Designing a nanobody against a Fulvivirga carboxypeptidase-like regulatory domain

The surface covered by this nanobody was a patch of β-strands, rich in hydrophobic side chains and edged by polar loops. It belonged to a carboxypeptidase-like regulatory domain-containing protein from Fulvivirga. Nothing was measured at the bench, and every structure and binding effect here was a computational prediction.

The target sequence: MISSFAVSHKNSYPKAADLSDGSRICLAKTEFMSISGIVISGNGIPLGHASILSPDHDQVTSTSLTGQFSITAPVNGLLEVSCQGHKTMTVTINHSSFLLIMLQPDGL

The starting nanobody: EVQLQASGGGLVQAGGSLRLSCAASRSAFDGNVFGWYRQAPGKQRELVASIDSSGQPQYPDSVKGRFAISRDNAENTVYLQMNSLKPEDTAVYYCNTISMGFDTFWGQGTQVTVSS

Computed backbone of the complex, before any changes:
Amino acid sequence: MISSFAVSHKNSYPKAADLSDGSRICLAKTEFMSISGIVISGNGIPLGHASILSPDHDQVTSTSLTGQFSITAPVNGLLEVSCQGHKTMTVTINHSSFLLIMLQPDGL
Amino acid sequence: EVQLQASGGGLVQAGGSLRLSCAASRSAFDGNVFGWYRQAPGKQRELVASIDSSGQPQYPDSVKGRFAISRDNAENTVYLQMNSLKPEDTAVYYCNTISMGFDTFWGQGTQVTVSS
Repeated sequence: MISSFAVSHKNSYPKAADLSDGSRICLAKTEFMSISGIVISGNGIPLGHASILSPDHDQVTSTSLTGQFSITAPVNGLLEVSCQGHKTMTVTINHSSFLLIMLQPDGL
Repeated sequence: EVQLQASGGGLVQAGGSLRLSCAASRSAFDGNVFGWYRQAPGKQRELVASIDSSGQPQYPDSVKGRFAISRDNAENTVYLQMNSLKPEDTAVYYCNTISMGFDTFWGQGTQVTVSS
């Protein structure tokens, strides 16, 4: 298995600083990183087919049968994590390249 | 080589507090996620706290507000502060770590007994 934590393959190039009308805006670069992790239920059981969404980067992935995922997202961005039968959770990345995400079961 | 050693268990009165420690080898500490689990007799093991490498904690609702996990990177140690203990918190407590390669390593358990 290739470890995803060792490589950040995508520093975002900034969105074009040049607007079509010729104006220039001094843009802060959005720094991106590879984030990997595991999604579990509250009793430590890995959750397969959970959805991981990076809304700020419009990227989505899903967990493997063992609950593992990898996604590229902004270093200070958010991940939305959902799985059938569990409450959806929003997680702040905070420059962490490896996350454990615990979802609480729905009460239904 | 990853080595984990949990300690700090014991007997405490209901309403009391205990602090568990999980000493980790240096190779296990950087970049890893740590978790505290417990298992009472006849029950399935359950996660009671986790902490990632940035120090972000997570807790199930059953212990939220009563338990606090922390990590001391300088001492390669993870702690579990357990407050307002109840008899139902009686269990063997284990720490574990999950590496970025998704290998999971467990420490030996420490017994916590909460008397009424």

Residues were numbered sequentially along each chain, without an antibody numbering scheme. At the start, the binder's CDR1 and CDR3 lay against the target's strand from Phe98 to Leu100, while CDR2 and the framework reached toward target Met102. Each variant was built on the best design so far, called the baseline, and compared with it.

1. I98L came out far behind in the prediction. The binder's Ile98, in CDR3, had rested against target Phe98, but with leucine the complex could not be placed reliably. Leucine has the same size and branches farther from the backbone, so shape may have mattered. The starting design remained the baseline.

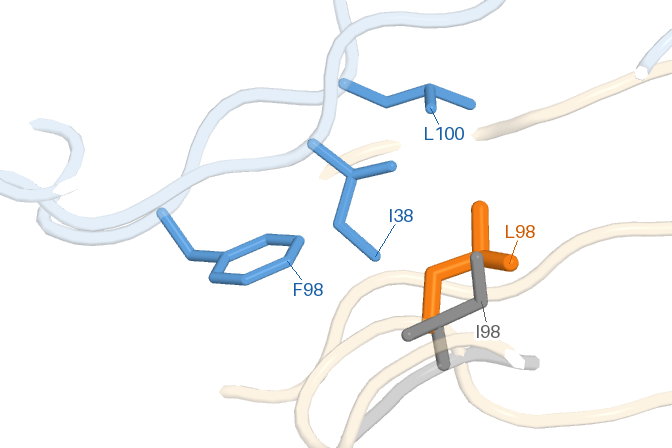
I98L near target Ile38, Phe98 and Leu100, with the old side chain gray, the new one orange and target residues blue. Each close-up shows one of several predicted models, with close polar atoms joined by dashes; the text counts only contacts that most of the models share.

2. With S54T+Q56N+M100P, the modelled interaction got stronger. In the binder's CDR2, Thr54 settled against target Ser96, which serine had only grazed, while the shorter Asn56 gave up glutamine's hydrogen bond to the backbone of target Thr92. In CDR3, Pro100 kept methionine's contact with target Phe98. Threonine's extra methyl and proline's rigidity might each have helped, but their effects were not separated. All three substitutions entered the baseline.

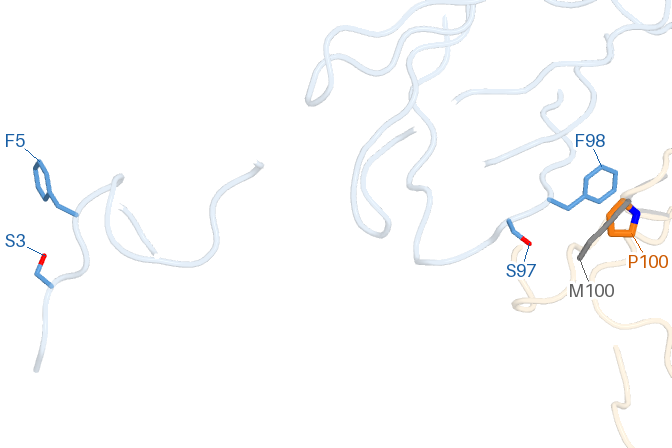
M100P beside target Ser3, Phe5, Ser97 and Phe98.

3. I98L, made on this new baseline, left the prediction essentially level. The binder's leucine lay against target Phe98 just as isoleucine had. The cost of this substitution therefore seemed to depend on the surrounding binder residues. With nothing gained, Ile98 stayed.

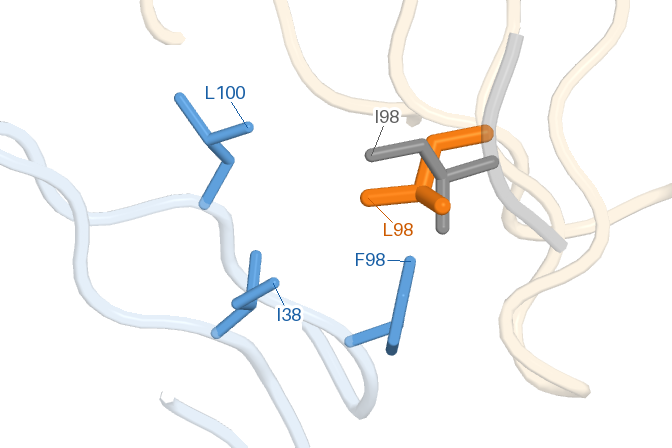
I98L with target Ile38, Phe98 and Leu100.

4. T54Q+Q58W made the modelled interaction much weaker, and no dependable binding arrangement emerged. In CDR2, binder Thr54 had touched target Ser96, and binder Gln58 had hydrogen-bonded to the backbone of target Leu100 and Met102. A glutamine amide can both donate and accept hydrogen bonds along a strand, which bulky tryptophan cannot do. That was a plausible cause, although position 54 had changed too.

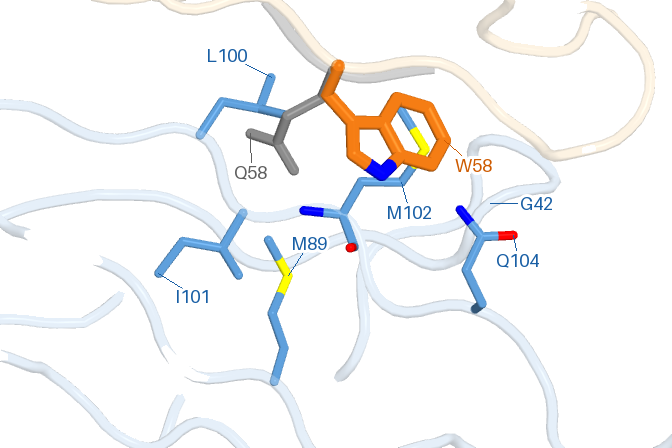
Q58W, laid onto the earlier design's pose, near target Met89, Leu100, Ile101 and Met102.

5. Y59N+S99R+P100I fell far behind in the prediction. The binder's Tyr59 had only brushed target Met102 and Gln104, and its Ser99 had brushed target Phe98, against which binder Pro100 sat. The variant had no trustworthy docked structure. Losing proline may have loosened CDR3, but the old contacts could not identify the responsible substitution.

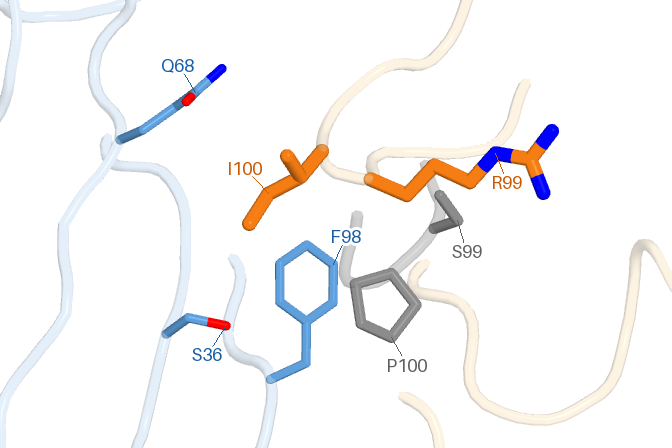
P100I and S99R, laid onto the earlier design's pose, with target Ser36, Gln68 and Phe98.

6. For V33L+F102S, the modelled interaction weakened sharply, and the binder's position became uncertain. Its Val33, in CDR1, had met target Phe98 and Leu100, while its Phe102, in CDR3, had spanned target Gly37, Gln68 and Phe98. Leucine added bulk at one site and serine removed an aromatic ring at the other. Either could have spoiled the hydrophobic fit.

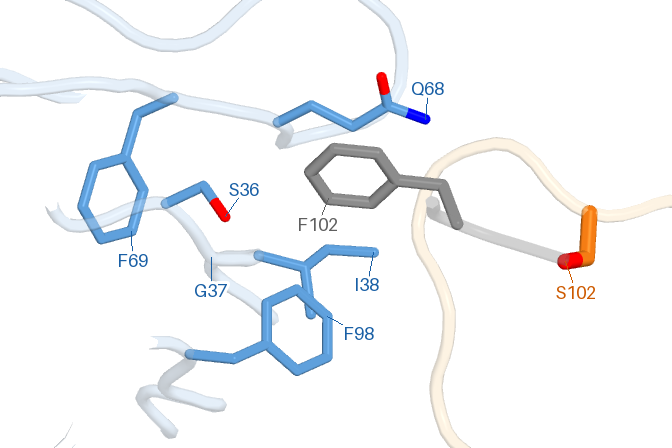
F102S, laid onto the earlier design's pose, near target Gly37, Ile38, Gln68 and Phe98.

7. I98M+P100T+F102S also came out far behind, with no reliable complex predicted. All three original CDR3 side chains had gathered around target Phe98. Their replacements were more flexible or more polar, and probably covered that ring poorly, though their individual effects were unknown.

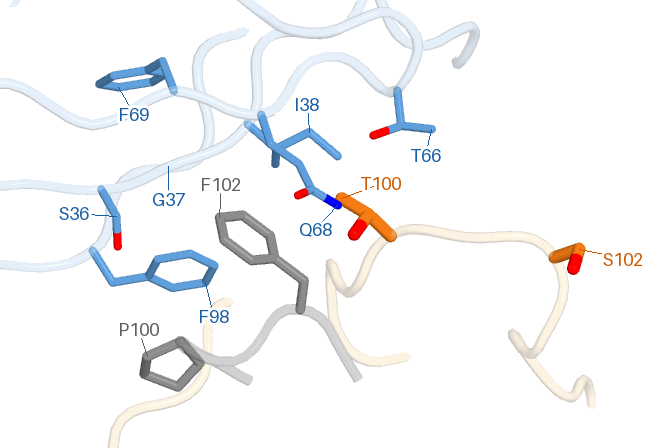
F102S and P100T, laid onto the earlier design's pose, near target Gly37, Gln68 and Phe98.

8. T104Q made no appreciable difference to the prediction. At this position in the binder's CDR3, neither threonine nor glutamine kept up any contact with the target. Exchanging polar side chains away from the interface appeared harmless, and the baseline kept threonine.

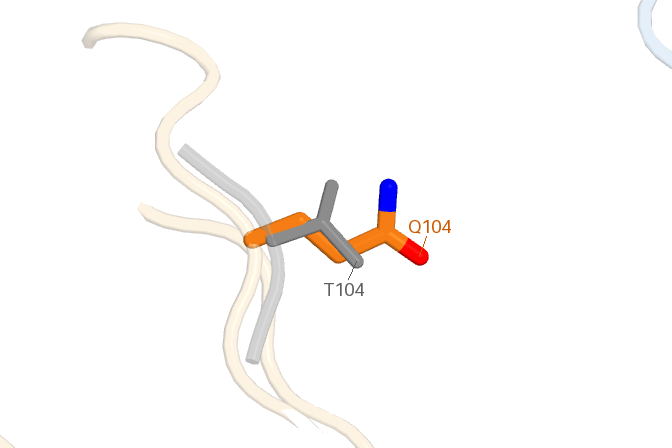
T104Q, with no target residue close enough to be drawn.

9. V33S left the modelled interaction far weaker. Binder Val33 had nestled against target Phe98 and Leu100, whereas the serine variant could not be docked with any certainty. This single substitution suggested that a small hydroxyl side chain was a poor replacement for valine's methyl groups on such a nonpolar patch.

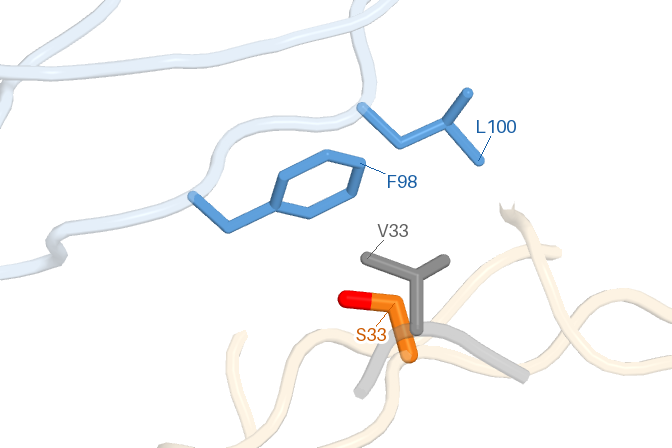
V33S facing target Phe98 and Leu100.

10. F102T dropped far behind in the prediction and yielded no dependable complex. Threonine was presumably too short and polar to cover target Gly37, Gln68 and Phe98 as the binder's phenylalanine had. Replacing this ring was costly by itself, which made its loss a likely contributor in variants 6 and 7.

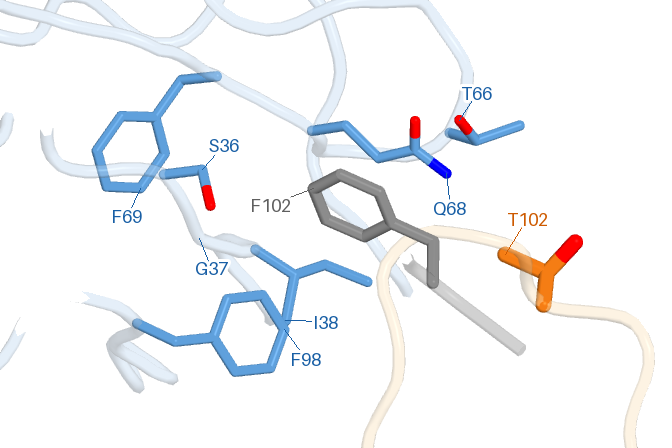
F102T, laid onto the earlier design's pose, near target Gly37, Ile38, Gln68 and Phe98.

11. P57T came out ahead in the prediction. Neither residue at this CDR2 position made lasting contact with the target, but nearby binder Thr54 gained hydrogen bonds to target Asn94, involving the backbone on both sides. Removing proline's constraint may have let CDR2 settle against that target loop. Thr57 joined the baseline.

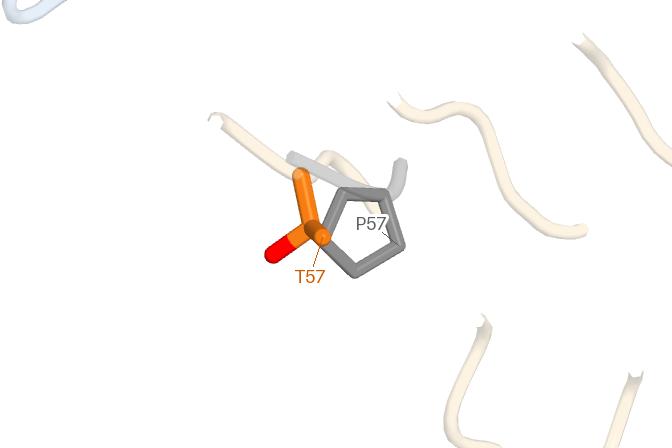
P57T, with no target residue within drawing range.

12. I98L, now in the Thr57 background, made the modelled interaction weaker. The binder's leucine kept target Phe98 and also reached target Ile38. However, binder Val33 lost contact with target Leu99, and the backbone of binder Thr54 lost its hydrogen bond to target Asn94. The different branching may have nudged the whole binder, so that a local gain cost contacts elsewhere. Ile98 was retained.

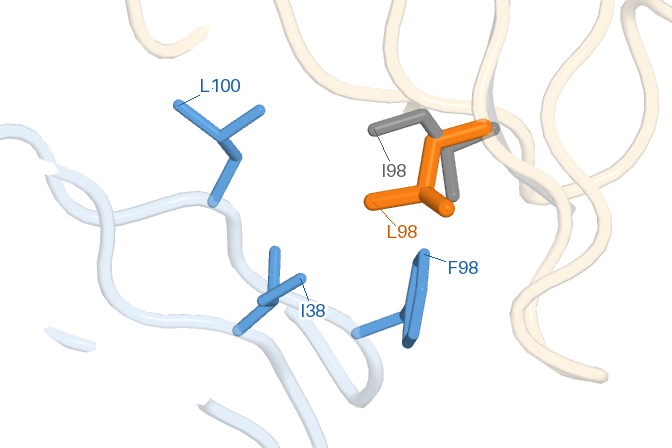
I98L alongside target Ile38, Phe98 and Leu100.

13. S53P+P100G put the design far behind in the prediction, with no convincing placement on the target. Binder Ser53 had only skimmed target Ser96, while binder Pro100 had leaned on target Phe98. Glycine removed that contact surface and freed the CDR3 backbone, and the new proline could have distorted CDR2. Either might have caused the loss.

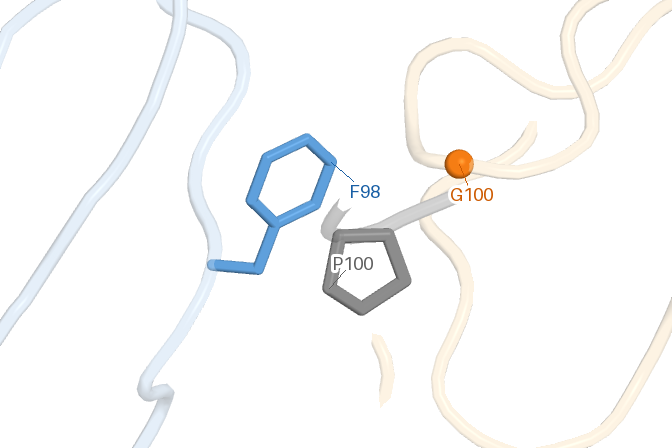
P100G, laid onto the earlier design's pose, beside target Phe98.

14. Under V33I+D52T+T54S, the modelled interaction got weaker. Binder Ile33 preserved valine's contacts with target Phe98, Leu99 and Leu100. In CDR2, Thr52 lost aspartate's hydrogen bond to target Ser96 and only grazed target Phe98. Binder Ser54 bonded to Ser96 instead, but the bonds from binder positions 54 and 56 to target Asn94 disappeared. The thinner polar network seemed the likeliest explanation, and the baseline stood.

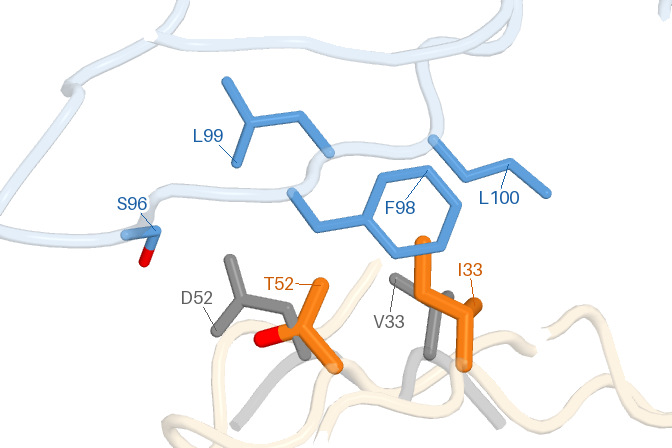
V33I and D52T near target Ser96, Phe98, Leu99 and Leu100.

15. S50G+S99Q came out far behind in the prediction. Before and after, binder positions 50 and 99 made only glancing contact with target Leu100 and Phe98, respectively, which explained little. Elsewhere, binder Leu47 traded its backbone hydrogen bond with target Gly42 for contact with target Gly44, and binder Gln44 traded its bond to target Asn43 for contact with target Ile45. Binder Asp52 gained a bond to the backbone of target Leu100, while binder Val33 lost target Leu99. The nanobody appeared to have slipped into a less favorable position.

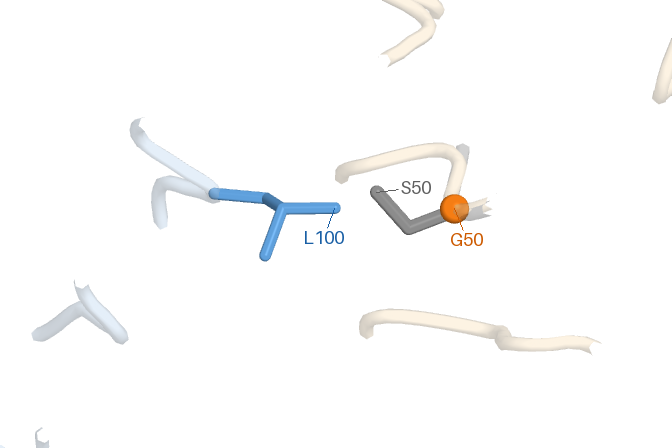
S50G near target Leu100, with the old binder laid onto the new pose.

16. S99K+G101S strengthened the modelled interaction. In CDR3, Lys99 touched target Phe98 as lightly as serine had, and Ser101, like glycine, stayed clear of the target. Direct contacts did not explain the gain. Replacing glycine might have steadied the loop, but neither substitution was tried alone. Both were carried into the baseline.

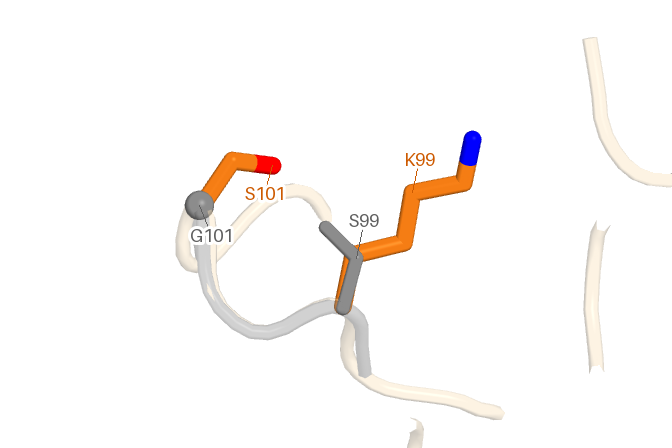
S99K and G101S, with no target residue near enough to be drawn.

17. N56M+Q58F+P100I made the modelled interaction far weaker and left the complex poorly defined. Binder Asn56 had hydrogen-bonded to target Asn94 and the backbone of target Ile93. Binder Gln58 had bonded to the backbone of target Leu100 and Met102 while lying against target Met89 and Ile101. Methionine and phenylalanine could not reproduce those bonds, a likely penalty, although binder Pro100 had also been removed from beside target Phe98.

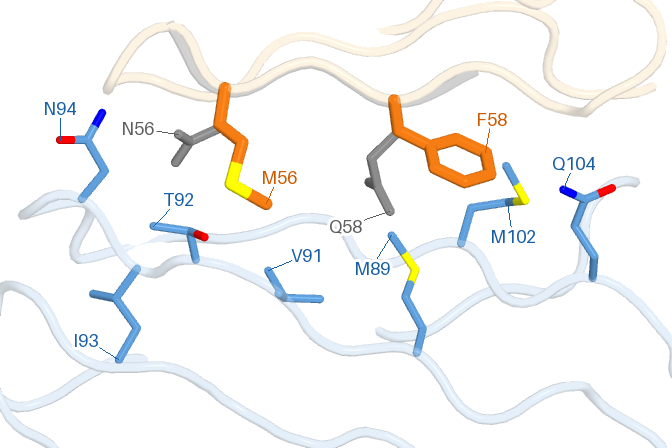
Q58F and N56M, laid onto the earlier design's pose, near target Met89, Ile93, Asn94 and Met102.

18. T54S+K99T came out behind in the prediction. Binder position 99 remained only marginally in touch with target Phe98. As in variant 14, binder Ser54 hydrogen-bonded to target Ser96 and gave up threonine's bonds to target Asn94. That repetition suggested threonine's methyl helped orient the residue, though an effect of losing lysine could not be excluded. The baseline was unchanged.

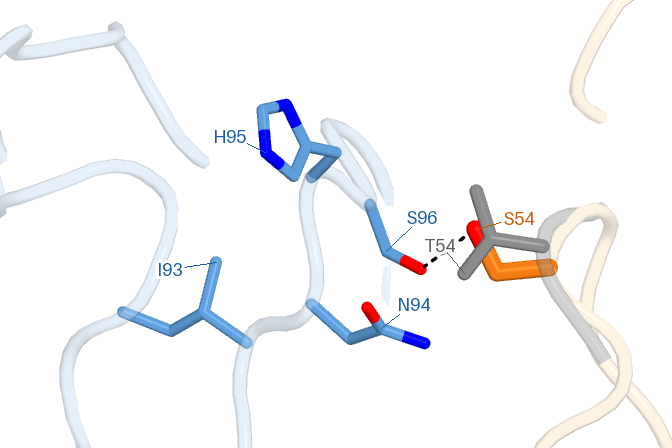
T54S beside target Ile93, Asn94, His95 and Ser96.

The best design was variant 16, carrying S54T+Q56N+P57T+S99K+M100P+G101S. It came out far ahead of the start in the prediction, with a confidently modelled interface.

Its sequence: EVQLQASGGGLVQAGGSLRLSCAASRSAFDGNVFGWYRQAPGKQRELVASIDSTGNTQYPDSVKGRFAISRDNAENTVYLQMNSLKPEDTAVYYCNTIKPSFDTFWGQGTQVTVSS

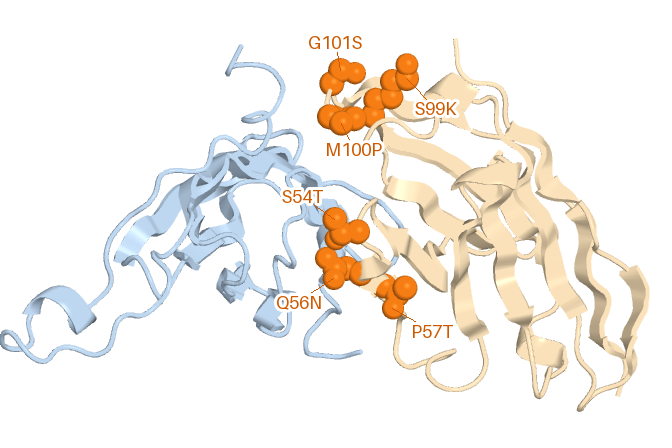
The final complex, with the target pale blue, the binder pale orange and side chains that differ from the start as orange spheres.

The predictions favored, first, a close hydrophobic cover for target Phe98 and its neighbors, supplied by binder Val33, Ile98, Pro100 and Phe102. Small polar replacements at positions 33 and 102 were heavily penalized, and leucine never bettered isoleucine at 98. Every variant that replaced Pro100 fell far behind, though always alongside other substitutions.

Second, they favored polar CDR2 side chains: Asp52, Thr54 and Asn56 for the target loop from Ile93 to Ser96, and Gln58 for the backbone of target Leu100 and Met102. The framework completed the interface, with binder Gln44 and Leu47 bonding to target Asn43 and Gly42, binder Pro60 against target Met102, and binder Asp61 bonding to target Gln104. Positions with little direct contact also mattered, with threonine preferred to proline at binder position 57, and Lys99 and Ser101 favored as a pair.

The changes to avoid, on these predictions, were stripping hydrophobic bulk from around target Phe98, trading the CDR2 amides for large nonpolar side chains, and accepting a new local contact at the cost of the hydrogen bonds to target Asn94.